The target was a Panacea domain-containing protein from Pseudomonadota.

Target sequence: MLPSEVVANYYIQKSFDTGRPLSIMKLLKLVYIAHGWHRGYFSENLINDSVEAWKYGPVIPDLYRKLKHFGRRTIDSPLEGYPPIQSCQLPNKFTMALLDRVWDQYSEKDGIQLSALTHQRGTPWEQVWNDRGGSEYMGAIVPNDLIDQHYKQKIEAAR

Starting minibinder sequence: MFDFLRSFFGKDASNEEVIEILRKKAKVAEEILKKKKKDSSPEEDQRVSEAQAILNMLKKAESLQ

Computed backbone of the complex, before any changes:
Amino acid sequence: MLPSEVVANYYIQKSFDTGRPLSIMKLLKLVYIAHGWHRGYFSENLINDSVEAWKYGPVIPDLYRKLKHFGRRTIDSPLEGYPPIQSCQLPNKFTMALLDRVWDQYSEKDGIQLSALTHQRGTPWEQVWNDRGGSEYMGAIVPNDLIDQHYKQKIEAAR
Amino acid sequence: MFDFLRSFFGKDASNEEVIEILRKKAKVAEEILKKKKKDSSPEEDQRVSEAQAILNMLKKAESLQ
């Protein structure tokens, strides 16, 4: 497991290297989606943070709080105080390949498009929000069992 | 999942061939996990992590058949 900020900084660097910009919303969704696929492929957490259901989709609250100073601007610097992912001894080549595949598959979408994907019927956010009362209070947890169910379905559909 | 696995094990492998490759690697992975040491090097930690990933991926791939 990694701090979500370490994964975020990996994608911030990819944004710099490719010239493909990141908003706060886009970055938050990419990290969440990477965690979802990591649960799907490996049955292991990518990040050590909790995911919450907010009005505008799944959010990693500690990561959001560190990013919010960018406001509506393009993210133009990494989060300070976190080691590069290489220094964290990310445990294996399969995890790194997954992070790269998530970037390649999703990074052409903007934050609004990625948010819309997480709002679709049957998604973990939608089930918490509509079926588990998440719309009635702040900070409802998006549990791993829903994340696992959703990404298992995506893996089965992709065959 | 199988397209992801093929990127490591052979672009032209069938799903059945990928699973058989994973089963062979899983035998080695199980031996690595049995022998892991408390005072491992970073390289050994990487091997242990990869071994666990192989076992988890095999379980997922078999569930898709």

All structures and binding effects described here were computed, and none was measured.

## Round 1: positions 6 and 8

With the starting design as the template, two binder replacements, R to Y at position 6 and F to Y at position 8, ranked far worse. In the first helix, R6 had made no lasting target contact, whereas F8 had rested on the target's F94 and A97. The variant could not be placed reliably. An added hydroxyl may have suited that nonpolar patch poorly, although the two effects were not separated.

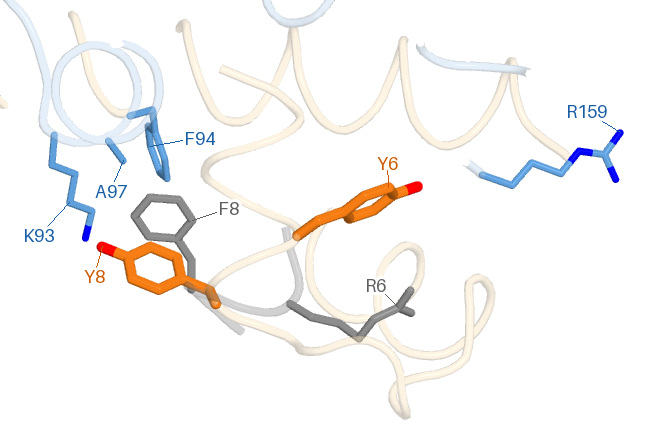
F to Y at position 8 and R to Y at position 6, overlaid on the template's pose near target K93, F94, A97 and R159, with old side chains gray, new ones orange and target residues blue. Here and below, any dashes link polar atoms that lie close in one sampled model; the text follows the consensus of the predictions, so the two can differ.

## Round 2: position 60

Replacing K with F at position 60, in the third helix, left the ranking about the same. The lysine's hydrogen bond to target S43 gave way to ring packing against target K152 and I155, while binder M1 lost contact with target Y41. Gains and losses may have cancelled, and the template was retained.

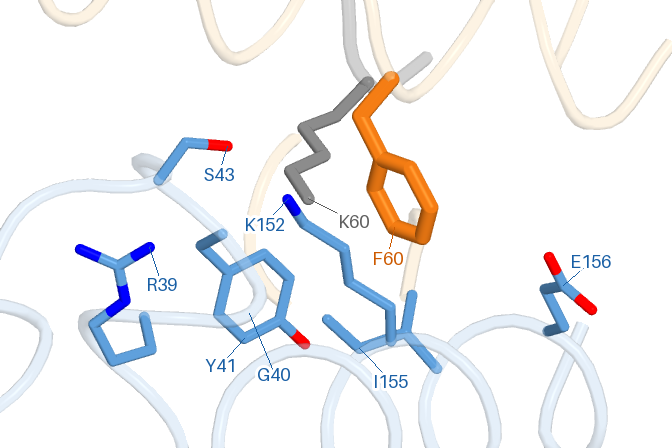
K to F at position 60, with target S43, K152 and I155.

## Round 3: positions 4 and 42

The calculation strongly disfavored F to H at position 4 combined with P to R at position 42. Binder F4, in the first helix, had nestled among target Y41, F42, A97, L98 and R101; binder P42, in the third, had no persistent contact. No dependable binding mode emerged. Histidine's smaller, polar ring was a plausible but unisolated cause.

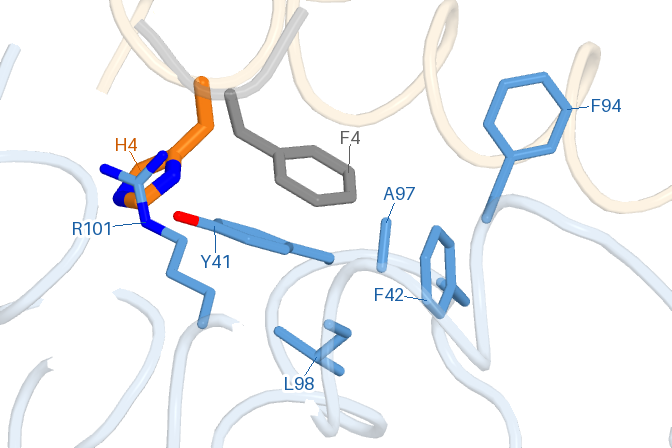
F to H at position 4, overlaid on the template's pose among target Y41, F42, A97, L98 and R101.

## Round 4: position 1

The modelled interaction became much weaker with M to R at position 1. The binder's terminal methionine had lain against target Y41, and with arginine the complex was poorly defined. A charge may have been unwelcome there, but one lost contact hardly explained so large an effect.

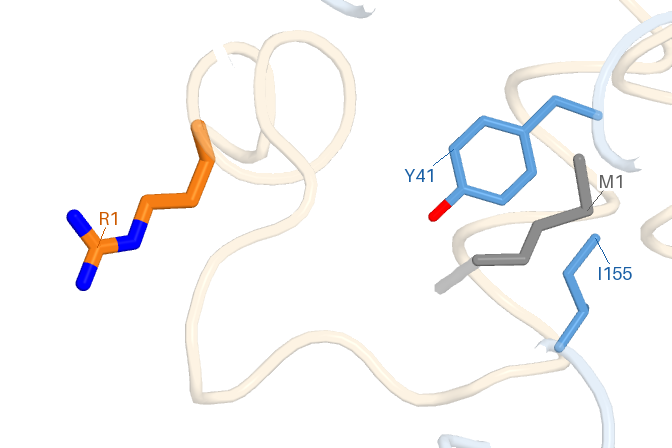
M to R at position 1, overlaid on the template's pose beside target Y41 and I155.

## Round 5: positions 6 and 50

R to W at position 6, together with E to D at position 50, ranked far below the template. Binder R6 had no regular partner, but E50, in the third helix, had stretched along target N92, K93 and F94. The variant's placement was uncertain. Aspartate keeps the charge but is one methylene shorter and may have lost that packing; the bulky tryptophan could also have been responsible.

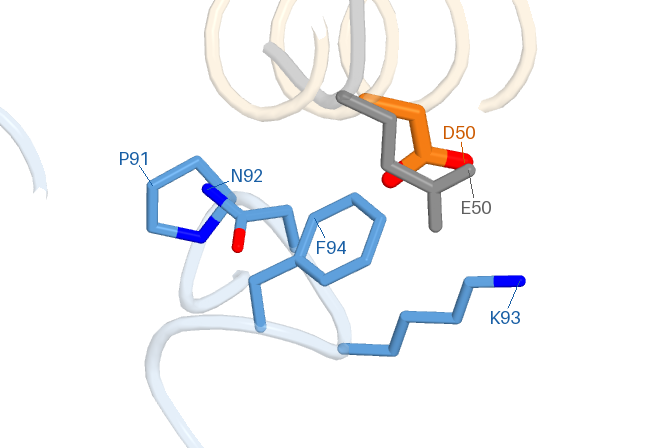
E to D at position 50, overlaid on the template's pose near target N92, K93 and F94.

## Round 6: positions 2 and 8

Pairing F to Y at position 2 with F to W at position 8 greatly weakened the modelled interaction. Binder F2 had only grazed target R159, while F8 had covered target F94 and A97. No convincing complex was obtained. As in round 1, a larger ring with a polar group may have fitted position 8 poorly, though again it was not tested alone.

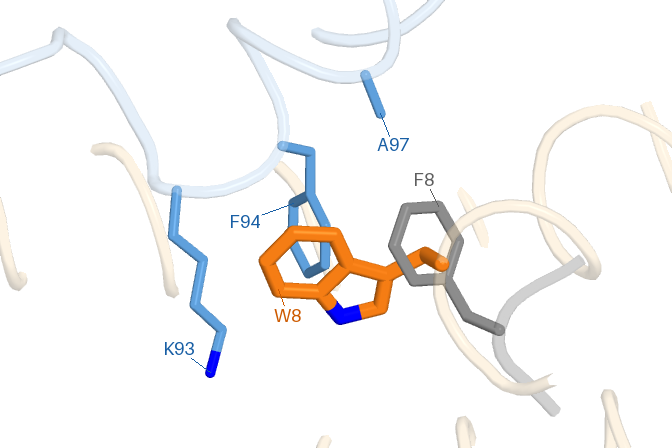
F to W at position 8, with target K93, F94 and A97.

## Round 7: position 4

On its own, F to I at position 4 was heavily disfavored by the calculation. The phenylalanine's packing around target Y41, F42 and L98 had no reliable counterpart in the variant. Since isoleucine is also nonpolar, hydrophobicity alone appeared insufficient.

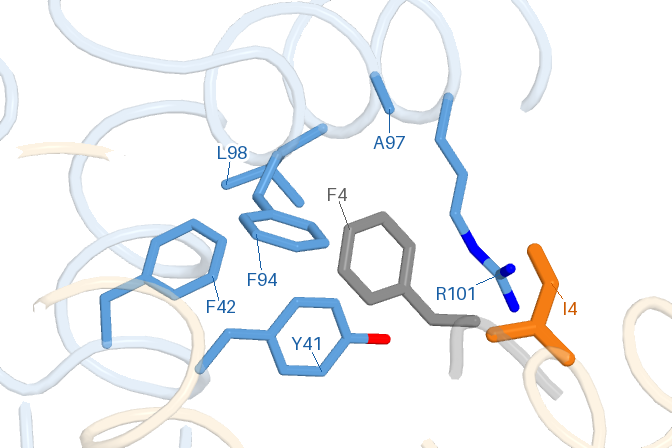
F to I at position 4, overlaid on the template's pose among target Y41, F42 and L98.

## Round 8: position 4

The replacement of F with L at position 4 ranked much worse, leaving the binder without a settled position. Leucine branches farther from the backbone than isoleucine, as phenylalanine does. The result therefore pointed to the missing ring's size and flatness, beside target Y41 and F42, more than to branching.

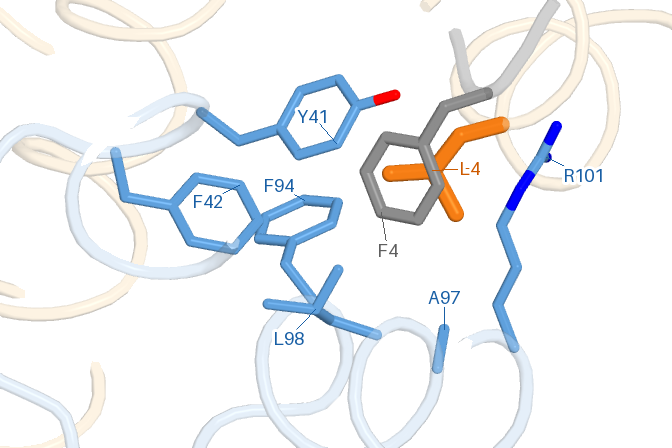
F to L at position 4, with target Y41, F42 and L98.

## Round 9: positions 4 and 50

When F to L at position 4 was joined by E to L at position 50, the modelled interaction was far weaker than the template's. Neither the packing near target Y41 nor that along target N92 to F94 could be recovered with confidence. L4 alone had been similarly damaging, so little was learned about L50 except that it did not compensate.

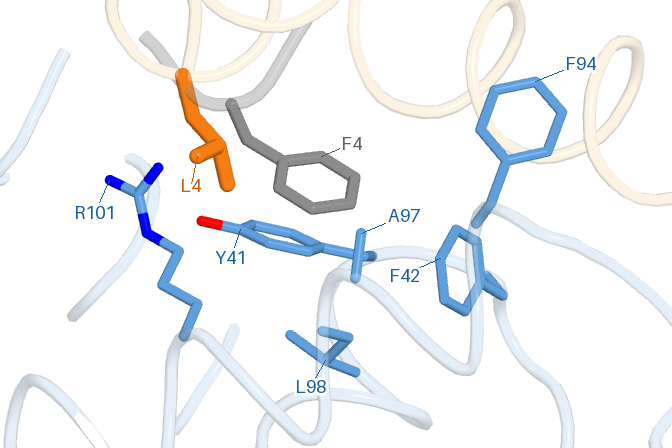
F to L at position 4, overlaid on the template's pose near target Y41, F42 and L98.

## Round 10: positions 50 and 57

E to P at position 50 and M to L at position 57 together ranked far worse. Both third-helix residues had touched target F94, with M57 also reaching target F42, and the variant gave no trustworthy arrangement. Proline lacks the amide hydrogen that sustains a helix and may have distorted this one, although leucine's shorter reach could have contributed.

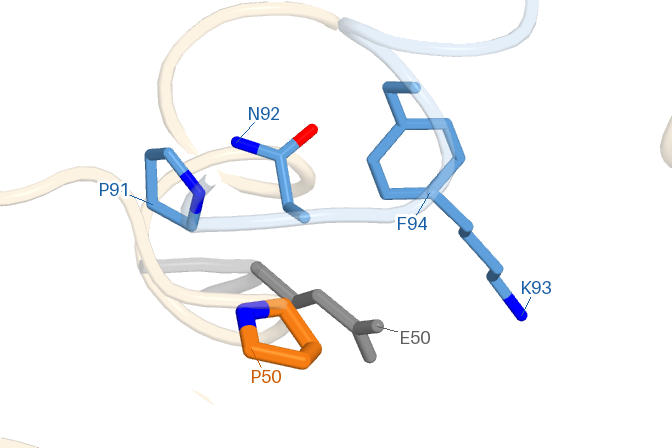
E to P at position 50, overlaid on the template's pose near target N92, K93 and F94.

## Round 11: position 9

The modelled interaction grew much stronger with F to Y at position 9, and this variant became the template. In the first helix, F9 had made no consistent contact, and Y9 merely brushed target F94. Elsewhere, binder F4 gained packing on target F94, and binder Q46 on target N92. The added hydroxyl may thus have acted indirectly, by adjusting how the helices sat.

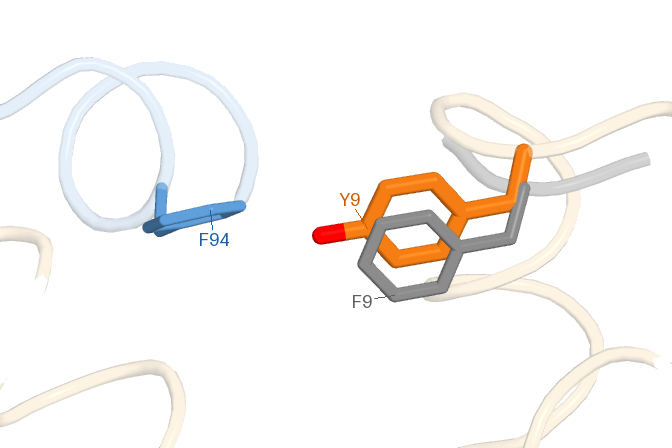
F to Y at position 9, beside target F94.

## Round 12: positions 50 and 52

E to R at position 50 with Q to T at position 52 was strongly disfavored in the calculation. Binder E50 had packed along target N92 to F94 and hydrogen-bonded to the K93 backbone, while Q52 had scarcely reached target E44. The variant's docking was unresolved. Reversing the charge beside a target lysine could have been costly, as could threonine's low helix propensity.

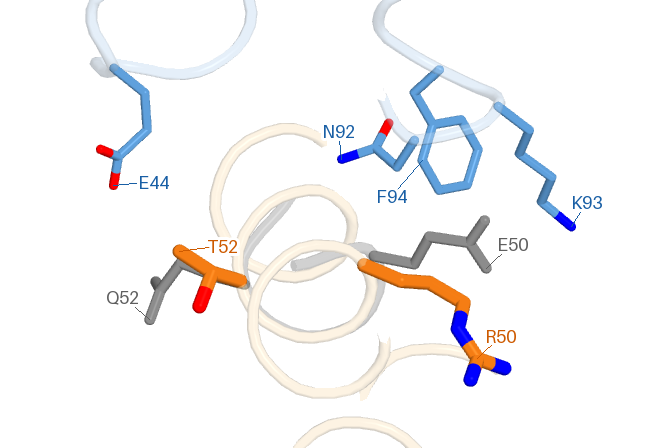
E to R at position 50 and Q to T at position 52, overlaid on the template's pose near target E44, N92, K93 and F94.

## Round 13: position 4

A much weaker modelled interaction followed F to M at position 4. The ring's contacts, now including target F94, gave way to an ill-defined complex. Even a flexible nonpolar chain apparently could not substitute for a rigid aromatic face.

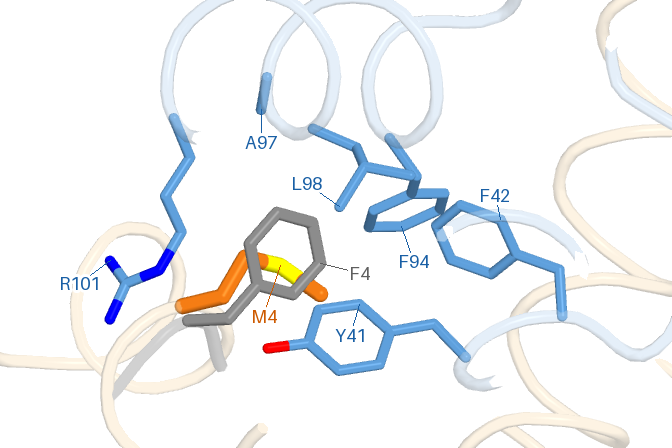
F to M at position 4, overlaid on the template's pose among target Y41, F42, F94 and L98.

## Round 14: positions 4 and 64

Combining F to T at position 4 with L to E at position 64 gave a far worse ranking and no credible binding geometry. Small, polar threonine probably left the site of binder F4 underfilled. At the end of the third helix, L64 had leaned on target I155 and E156, where glutamate might have met a like charge. Either could have accounted for the loss.

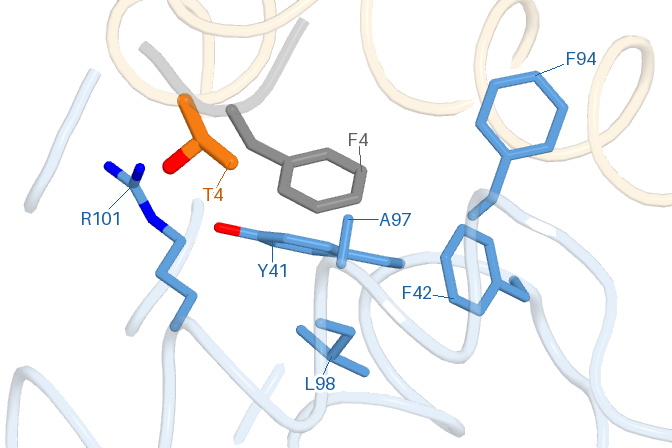
F to T at position 4, overlaid on the template's pose among target Y41, F42, F94 and L98.

## Round 15: positions 7 and 60

The calculation favored S to Q at position 7 together with K to F at position 60, and both entered the template. Binder S7 had lacked a stable contact, whereas Q7 lightly touched target A97 and R101. Position 60 exchanged a hydrogen bond to the target's G40 backbone for packing on K152, I155 and E156, while binder A53 lost its packing on target F94. Since F60 alone had been neutral in round 2, the gain may have come from Q7, from the pair, or from F60 in the presence of Y9.

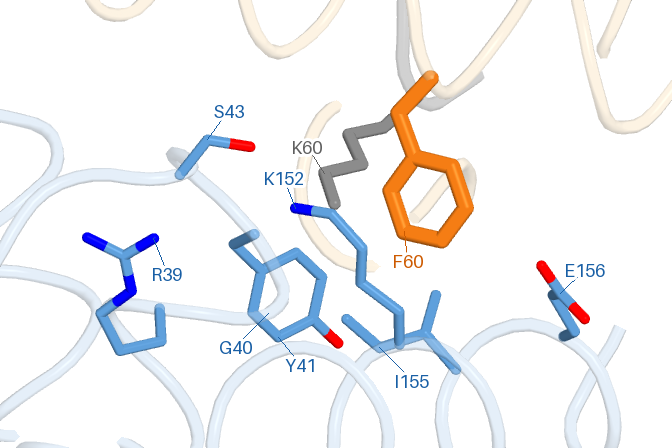
K to F at position 60, with target G40, K152, I155 and E156.

## Round 16: position 64

With L to K at position 64, the design ranked far worse. Leucine had packed on target E156, with its backbone hydrogen-bonded to target R159. Lysine kept the packing and added a salt bridge to E156, but the hydrogen bond disappeared. An exposed ion pair may have been poor compensation, though these contacts did not fully explain the size of the decline.

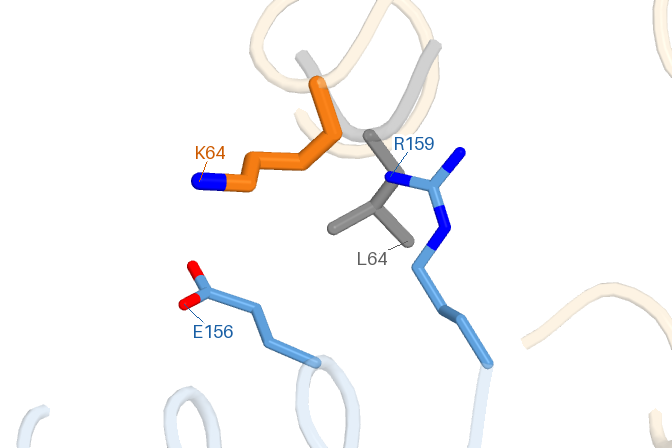
L to K at position 64, with target E156 and R159.

## Round 17: positions 45 and 53

D to A at position 45 and A to F at position 53 strengthened the modelled interaction, and both third-helix replacements were carried forward. Position 45 had no sustained contact before or after. Binder A53 had only skimmed target F42 and F94, whereas F53 packed against both and against target H38, E44 and N92. The ring plausibly filled vacant space, although helix stabilization by A45 could not be excluded.

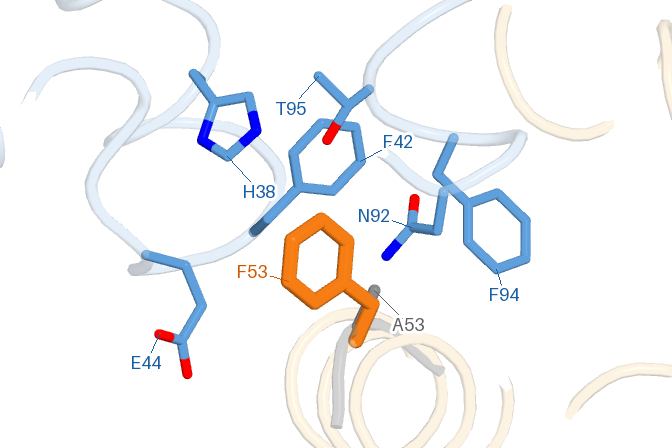
A to F at position 53, among target H38, F42, E44, N92 and F94.

## The final design and the target's preferences

The round 17 design was the best overall. Carrying the new Q7, Y9, A45, F53 and F60, it ranked far better than the start and had a confidently predicted interface.

Final sequence: MFDFLRQFYGKDASNEEVIEILRKKAKVAEEILKKKKKDSSPEEAQRVSEAQFILNMLKFAESLQ

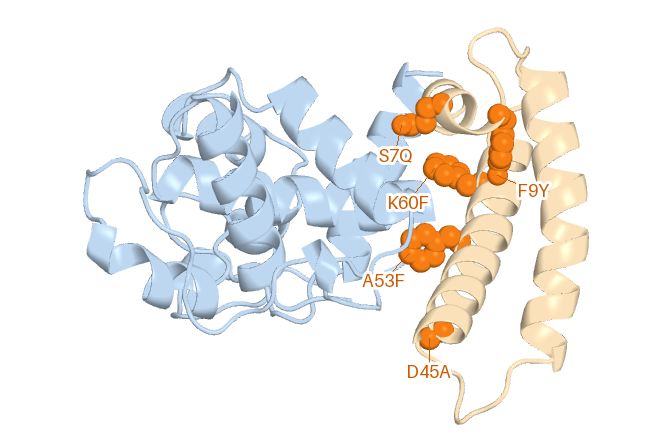
The final complex, with the target pale blue, the binder pale orange and side chains that differ from the start as orange spheres.

The predictions favored nonpolar coverage of the target's Y41, F42, F94, A97 and L98, carried by binder M1, F4, F8, F53, I54 and M57. The clearest preferences were phenylalanine at position 4, where even similar hydrophobic side chains were disfavored, and tyrosine at position 9, at the edge of the interface. Phenylalanines at 53 and 60, the latter facing the target's K152 to E156 stretch, were favored within paired replacements.

Around this core, the favored designs retained hydrogen bonds from binder Q46, S49 and E50 to the target's P91 to K93 segment, and from binder N56 to target F42 and E44; of these binder residues, only E50 was varied. The predictions argued against a nonaromatic or polar residue at position 4, arginine at position 1, and lysine in place of L64, even with a salt bridge available. Less firmly, because those replacements always came in pairs, they discouraged enlarging F8 or exchanging E50.